# Fitting an antibody to the helices and loops of a lipocalin-family protein

This site asks a binder to cover greasy side chains while accommodating the polar groups scattered among them. The target, a lipocalin/cytosolic fatty-acid binding domain-containing protein from Panagrolaimidae, presents a helical surface that mixes methionines and isoleucine with glutamine and lysines, bordered by loops and strands.

Target sequence: MDAFIGKWEHVECENFDAYMKQIGVGMIQRKMAGALKPTITYEKNGNKWKITVASSVKNTVTEFELDVEFEETTPDGRKAKSTFHFENGKLIQIQKSDKDSRFERWIEGDHLITTGECEGVKYKRVNKRV

Starting antibody Fv: VH: QVQLVQSGAEVKKPGSSVKVSCKASGGSSNNGYSVISWVRQAPGQGLEWMGGILLLNGFTNYAQKFQGRVTITADESTSTAYMELSSLRSEDTAVYYCARSRGRSGMSVWGQGTTVTVSS VL: DIQMTQSPSSVSTSVGDRVTITCRASQDIGDGLAWYQQKPGKAPKLLIYDYDILHSGVPSRFSGSGSGTDFTLTISTLQPEDFATYYCQQEFQLPLTFGGGTKVDIK

The two are predicted to dock like this:
Amino acid sequence: MDAFIGKWEHVECENFDAYMKQIGVGMIQRKMAGALKPTITYEKNGNKWKITVASSVKNTVTEFELDVEFEETTPDGRKAKSTFHFENGKLIQIQKSDKDSRFERWIEGDHLITTGECEGVKYKRVNKRV
Amino acid sequence: QVQLVQSGAEVKKPGSSVKVSCKASGGSSNNGYSVISWVRQAPGQGLEWMGGILLLNGFTNYAQKFQGRVTITADESTSTAYMELSSLRSEDTAVYYCARSRGRSGMSVWGQGTTVTVSS
Amino acid sequence: DIQMTQSPSSVSTSVGDRVTITCRASQDIGDGLAWYQQKPGKAPKLLIYDYDILHSGVPSRFSGSGSGTDFTLTISTLQPEDFATYYCQQEFQLPLTFGGGTKVDIK
Repeated sequence: MDAFIGKWEHVECENFDAYMKQIGVGMIQRKMAGALKPTITYEKNGNKWKITVASSVKNTVTEFELDVEFEETTPDGRKAKSTFHFENGKLIQIQKSDKDSRFERWIEGDHLITTGECEGVKYKRVNKRV
Repeated sequence: QVQLVQSGAEVKKPGSSVKVSCKASGGSSNNGYSVISWVRQAPGQGLEWMGGILLLNGFTNYAQKFQGRVTITADESTSTAYMELSSLRSEDTAVYYCARSRGRSGMSVWGQGTTVTVSS
Repeated sequence: DIQMTQSPSSVSTSVGDRVTITCRASQDIGDGLAWYQQKPGKAPKLLIYDYDILHSGVPSRFSGSGSGTDFTLTISTLQPEDFATYYCQQEFQLPLTFGGGTKVDIK
């Protein structure tokens, strides 16, 4: 998992609007969020990982230990419990709420691939190492 | 119960700028997919959307009419959004509202409005 | 930009009447339409979102209908507190746009 460490610029995203609609995000929010081009930074400190998603106004920070459940608030305001697992080169996040999501992240060359899925609706995002 | 409280009325000269604040209080704090919009209403006229900011990441979108003159920002630490309109003209005299939309509920929460009068 | 054309611009009516206000979008906006009520000197108040869903606390005498480009707000039995200006708004794409408003006045 140490290969994730570093900074990753946005390249492209597919089907994110459909995924956001599936999890209950409203139209105006989907249109604005669909323009997102996040820069992502991974850091490690001992057993703790830190993911920073950077924007011009706000950094969103997620801190976790592998295989340790934690609470978070989804972007649409739902309480969720998430656990990260690292298996076969993939970082897997299980997010449990009234609608469950599964995220998978892996590296292909200097590209970071992210997929997210809720009830059969899947999106894909690609970032590139800086 | 989120409430939006705006800064007070302002009288401005043509060519100057105005910055209106919009503070969220009560209820849970903002969350990632909330949008703060700015909507103005000139005397006797209808509603006009000026722009908005997605609180998740600070992404902004402005109506073309205001592009280049309006700047919308947000400060998460104070739960406050701002709208700055530059190069003011007499036709910018209006009540300026902030409004929040979240989820599938339109602009469900509105500030009380800020009257901006542009006169020499 | 999506233009929202609202009609009539005003209506004179009486308590107890049925009032129908229409809103036409310059292109298909799916279900992305909201209705607002505004009284003089006050901020707008959300009535209906997703073209036909009543916002919390809105009386059932208000209803929305329509599809695609043509939408309608109906007040089934007008009450004294319903004299106001009503605006439609599309939330289908940015920039967000409002209709020109319909003033509902006492006859």

Numbering runs sequentially along each chain, without an antibody numbering scheme. Antibody residues are marked heavy or light, and those they contact belong to the target. All structures here are models, and the effects on binding are estimates that no experiment has tested.

At the start, heavy CDR-H1 and CDR-H2 cover the target around M32 and A33, CDR-H3 hydrogen-bonds to G26 and Q29, and light CDR-L3 meets I28 and M32. Each mutant is built on the best design so far and compared with it.

## Heavy V35P

Heavy V35, in CDR-H1, rests against target I28, Q29 and M32. Proline here is computed to be unfavorable, and valine stays. The mutant has no reliably modeled binding arrangement, so its contacts cannot be read. Proline removes a backbone NH and restricts the chain, which may distort this part of the paratope.

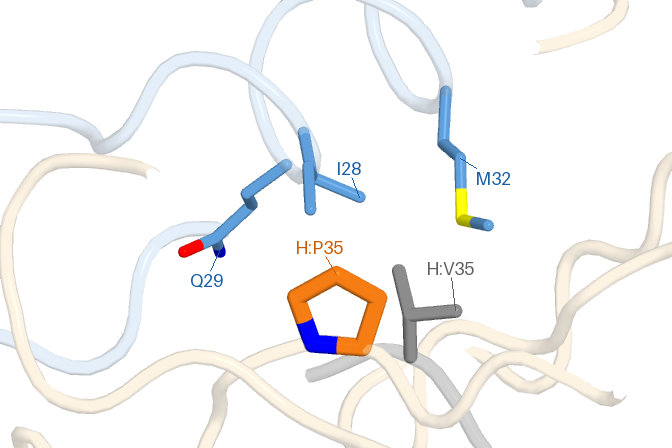
Heavy V35P beside target I28, Q29 and M32, with the old side chain gray, the new one orange and target residues blue. In every panel, a dashed line is a polar contact in that particular model; the text follows the consensus of the predictions, so the two can differ.

## Light G32L

Light G32, in CDR-L1, only grazes target M27. The leucine mutant scores about level and is not kept. Leucine finds no consistent partner, although elsewhere heavy L56 picks up target L36 and S55, and light L94 reaches I28. A hydrophobic side chain presumably adds little when it has nothing to bury.

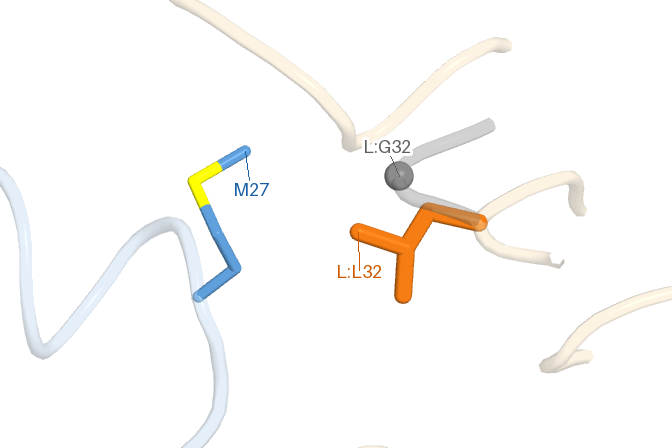
Light G32L near target M27.

## Heavy R104Y

Heavy R104, in CDR-H3, brushes target G24 and G26. Tyrosine is predicted to be harmless but no help, so arginine remains. The ring settles against G24, a loop glycine that probably offers too little surface to matter.

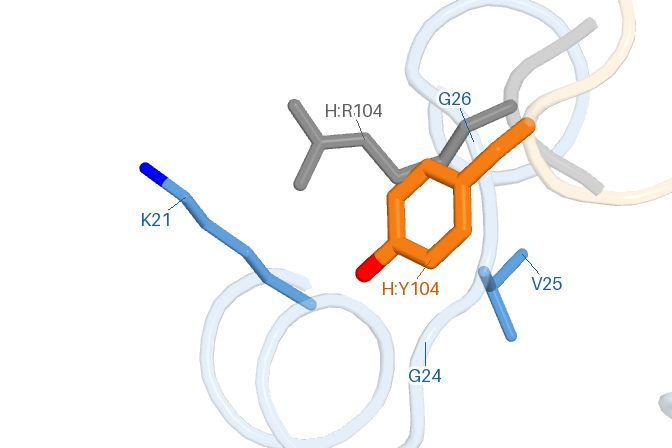
Heavy R104Y with target K21, G24, V25 and G26.

## Heavy R102A

Heavy R102, also in CDR-H3, makes only marginal contact with target Q29. The alanine mutant is far superior by the score and becomes the best design so far. The backbones of heavy A102 and G103 now hydrogen-bond to Q29, while heavy R104 settles on G24 and heavy L54 reaches L36. Removing a long, charged side chain likely lets the loop sit closer and present its main chain to the glutamine.

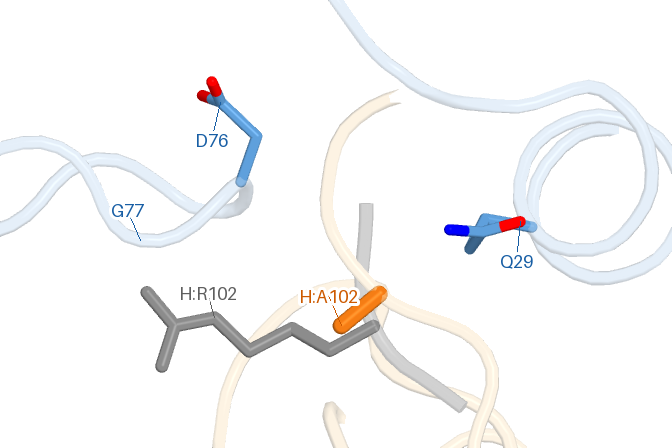
Heavy R102A with target Q29, D76 and G77.

## Heavy A102S

Heavy A102 holds target Q29 through its backbone. Serine leaves predicted binding essentially unchanged, and alanine is retained. That bond survives, though one from the heavy S105 backbone to Q29 disappears. Either small residue seems to fit, with no evident use for the hydroxyl.

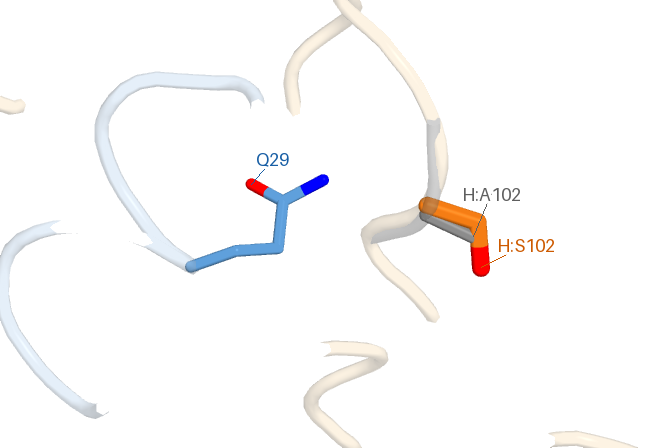
Heavy A102S beside target Q29.

## Light L94G

Light L94, in CDR-L3, lies against target K31 and M32. Glycine is predicted to be very harmful and is discarded. The position loses steady contact, and the backbone bonds from light F92 to K31 and heavy S105 to Q29 go too, although light F92 gains M27. Leucine probably matters because it covers the methionine and the aliphatic stem of the lysine; glycine may also loosen the loop.

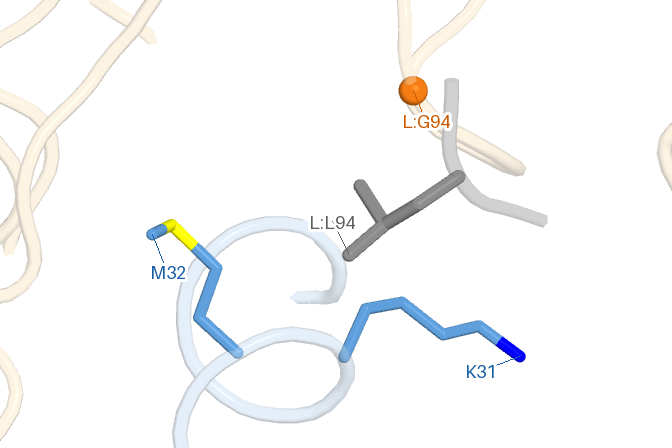
Light L94G with target K31 and M32.

## Heavy V35M

Methionine replaces heavy V35, the residue seated on target I28, Q29 and M32. By the score this mutant is far inferior, so valine stays. Methionine keeps I28 and M32 but loses Q29. Heavy L54 trades L36 for Q29, heavy N61 leaves M32, and heavy S101 leaves I28. Despite a new backbone bond from heavy G32 to P75, the longer side chain appears to unsettle a closely fitted patch.

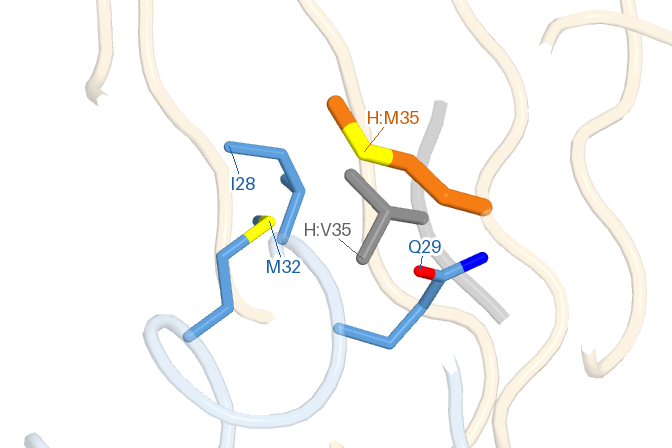
Heavy V35M against target I28, Q29 and M32.

## Light F92K

Light F92, in CDR-L3, hydrogen-bonds through its backbone to target K31. The lysine substitution is computed to be unfavorable and is dropped. The bond is gone, and lysine merely skims M27 and K31. A positive charge beside K31 may be repelled, or the ring may be needed to position the loop.

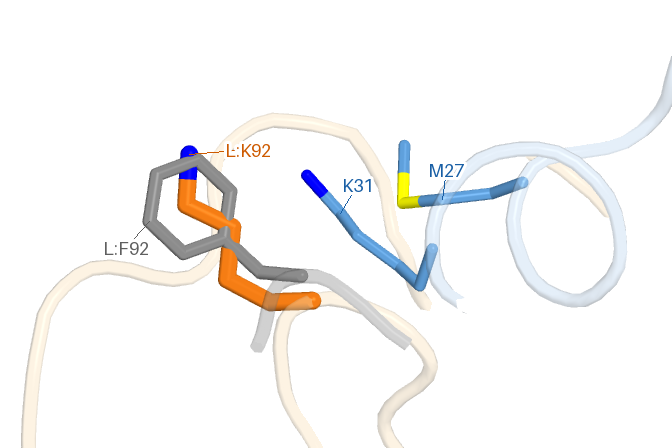
Light F92K with target M27 and K31.

## Heavy L56I and N57Y

In CDR-H2, heavy L56 lightly touches target L36, K58, T60 and P75, while heavy N57 rests on S55. Together the substitutions are predicted to be helpful, and both are carried forward. Isoleucine packs against T60 and P75. Tyrosine spreads over L36, V53 and T60, with a backbone bond to S55. Heavy F59 also gains L36, while heavy S105 loses its bond to Q29. Fuller coverage of this largely nonpolar patch plausibly explains the gain, but neither substitution can be credited alone.

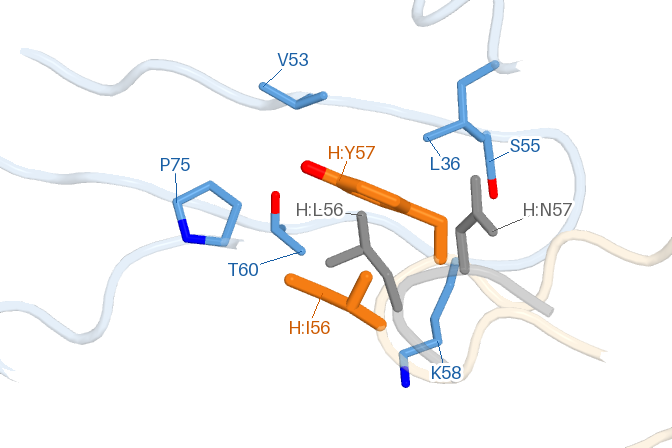
Heavy N57Y and L56I with target L36, V53, S55, K58, T60 and P75.

## Heavy Y57P and A102F

Heavy Y57 covers target L36, V53 and T60 and bonds to S55, while heavy A102 bonds to Q29. The double mutant is inferior by the score, and neither change is kept. Proline contacts L36, S55 and K58, with a main-chain bond to K58, but gives up V53 and T60. Phenylalanine only grazes Q29 and D76. Heavy N30 gains G77, but heavy I56 loses T60 and P75, and heavy L55 its bond to K58. Lost coverage, renewed bulk in CDR-H3, or both could be responsible.

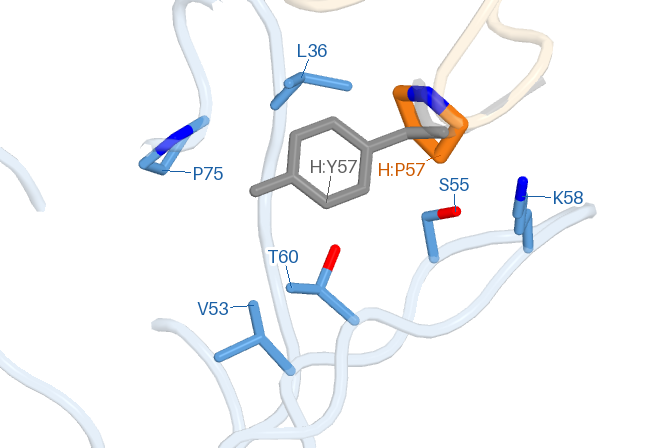
Heavy Y57P with target L36, V53, S55, K58, T60 and P75.

## Heavy G58A

Heavy G58, in CDR-H2, sits just within reach of target V57 and K58. Alanine is computed to be favorable, and this mutant becomes the best design so far. It packs against both residues, and heavy Y57 gains a hydrogen bond to T60. The methyl group probably fills a small gap and may also steady the loop.

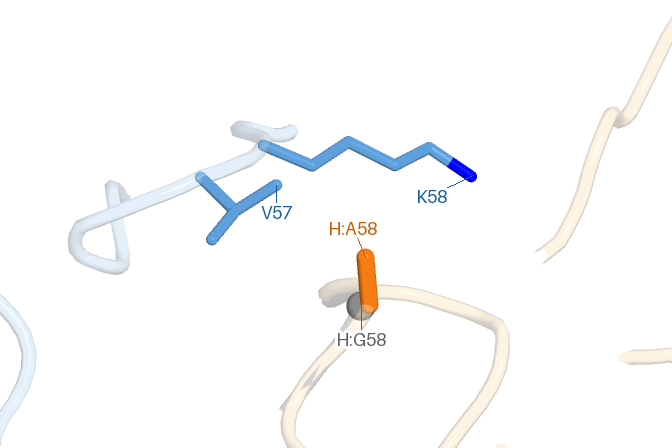
Heavy G58A beside target V57 and K58.

## Heavy S101A

Heavy S101, in CDR-H3, leans on target I28. The score hardly moves with alanine, so serine stays. The I28 contact persists, suggesting that the hydroxyl is dispensable. Elsewhere, heavy N30 gains T73 and heavy I56 loses a backbone bond to K58.

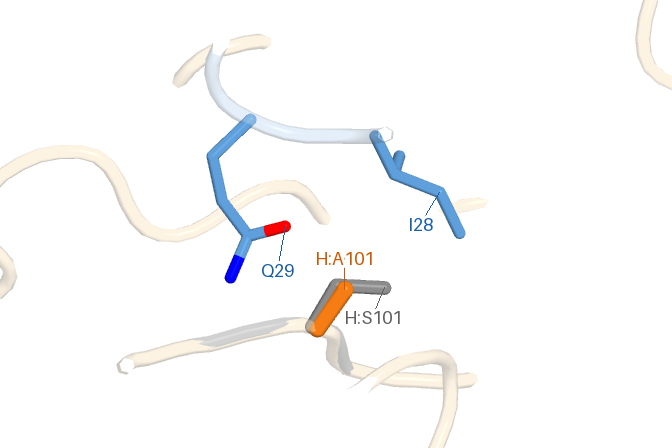
Heavy S101A with target I28 and Q29.

## Light F92Y

Tyrosine adds a hydroxyl to light F92, whose backbone bonds to target K31. This is predicted to be neutral and is not adopted. The K31 bond holds, though heavy I56 again loses its bond to K58. Set beside the lysine mutant, this suggests that an uncharged aromatic ring suits the position.

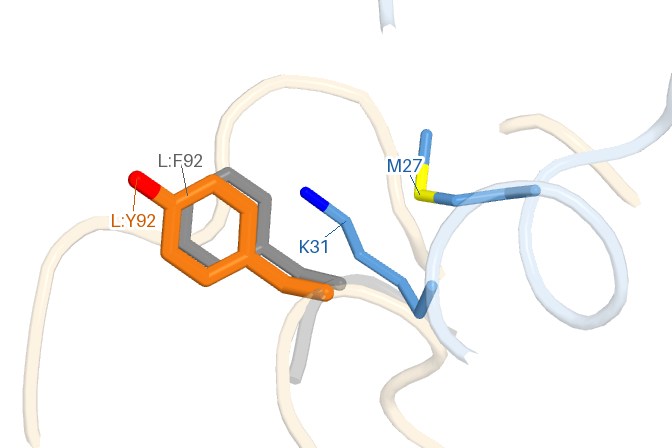
Light F92Y with target M27 and K31.

## Light L96I

Light L96, in CDR-L3, packs against target I28. Its isomer is predicted to be harmful, and leucine is retained. Isoleucine scarcely reaches I28, and the backbone bonds from heavy A102 to Q29 and heavy I56 to K58 are lost. The latter also vanishes in neutral mutants, so it explains little. More likely, branching nearer the backbone puts the bulk in the wrong place.

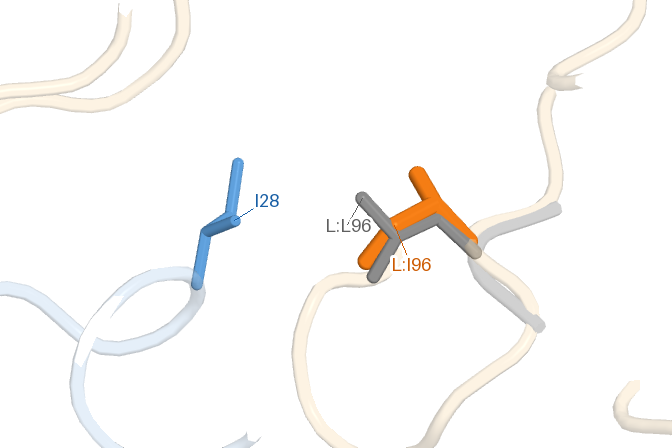
Light L96I beside target I28.

## Heavy V35F

Phenylalanine takes the place of heavy V35 against target I28, Q29 and M32. It is computed to be strongly unfavorable, and valine remains. The ring keeps only I28, and the antibody shifts on the target. Heavy F59 gains M32, but heavy L54 loses A33, heavy I56 loses T60, and heavy L55 its bond to K58. As with methionine, the space seems too tight for a larger residue.

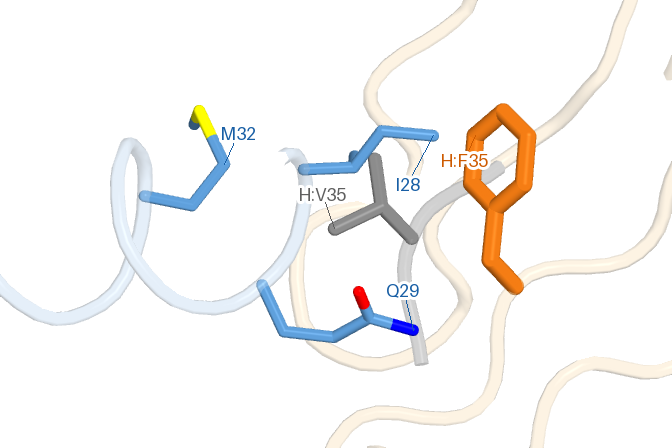
Heavy V35F against target I28, Q29 and M32.

## The resulting design

The best design overall carries heavy L56I, N57Y, G58A and R102A. It is far superior to the start by the score, and its interface is modeled with confidence.

Final sequence: VH: QVQLVQSGAEVKKPGSSVKVSCKASGGSSNNGYSVISWVRQAPGQGLEWMGGILLIYAFTNYAQKFQGRVTITADESTSTAYMELSSLRSEDTAVYYCARSAGRSGMSVWGQGTTVTVSS VL: DIQMTQSPSSVSTSVGDRVTITCRASQDIGDGLAWYQQKPGKAPKLLIYDYDILHSGVPSRFSGSGSGTDFTLTISTLQPEDFATYYCQQEFQLPLTFGGGTKVDIK

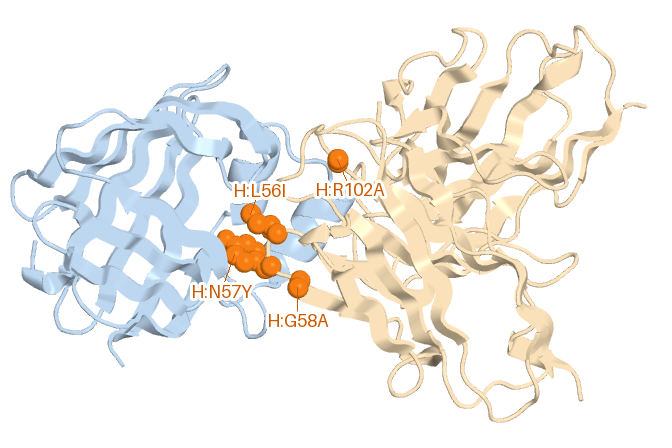
The whole final complex, with the target pale blue, the antibody pale orange and side chains that differ from the start as orange spheres.

## What this target wants

The predictions favor precisely sized aliphatic residues over the helical patch of target I28, K31 and M32: valine at heavy 35 and leucine at light 94 and 96. Heavy Y33, never varied, spans the target from M20 to P75. Target Q29 is met by the CDR-H3 backbone, best with alanine or serine at heavy 102, while light 92 suits an aromatic residue beside K31.

In CDR-H2, the models favor heavy I56 and Y57 together over target L36, V53, T60 and P75, with heavy A58 against V57 and K58. Salt bridges from heavy E76 to K58 and light D31 to K21 also appear, though their value is untested.

The predictions argue against proline or larger residues at heavy 35, arginine at heavy 102, lysine at light 92, glycine at light 94 and isoleucine at light 96. The hydrophobic substitutions at light 32 and heavy 104 bring no computed benefit, so added bulk seems useful only where the target offers a surface to receive it.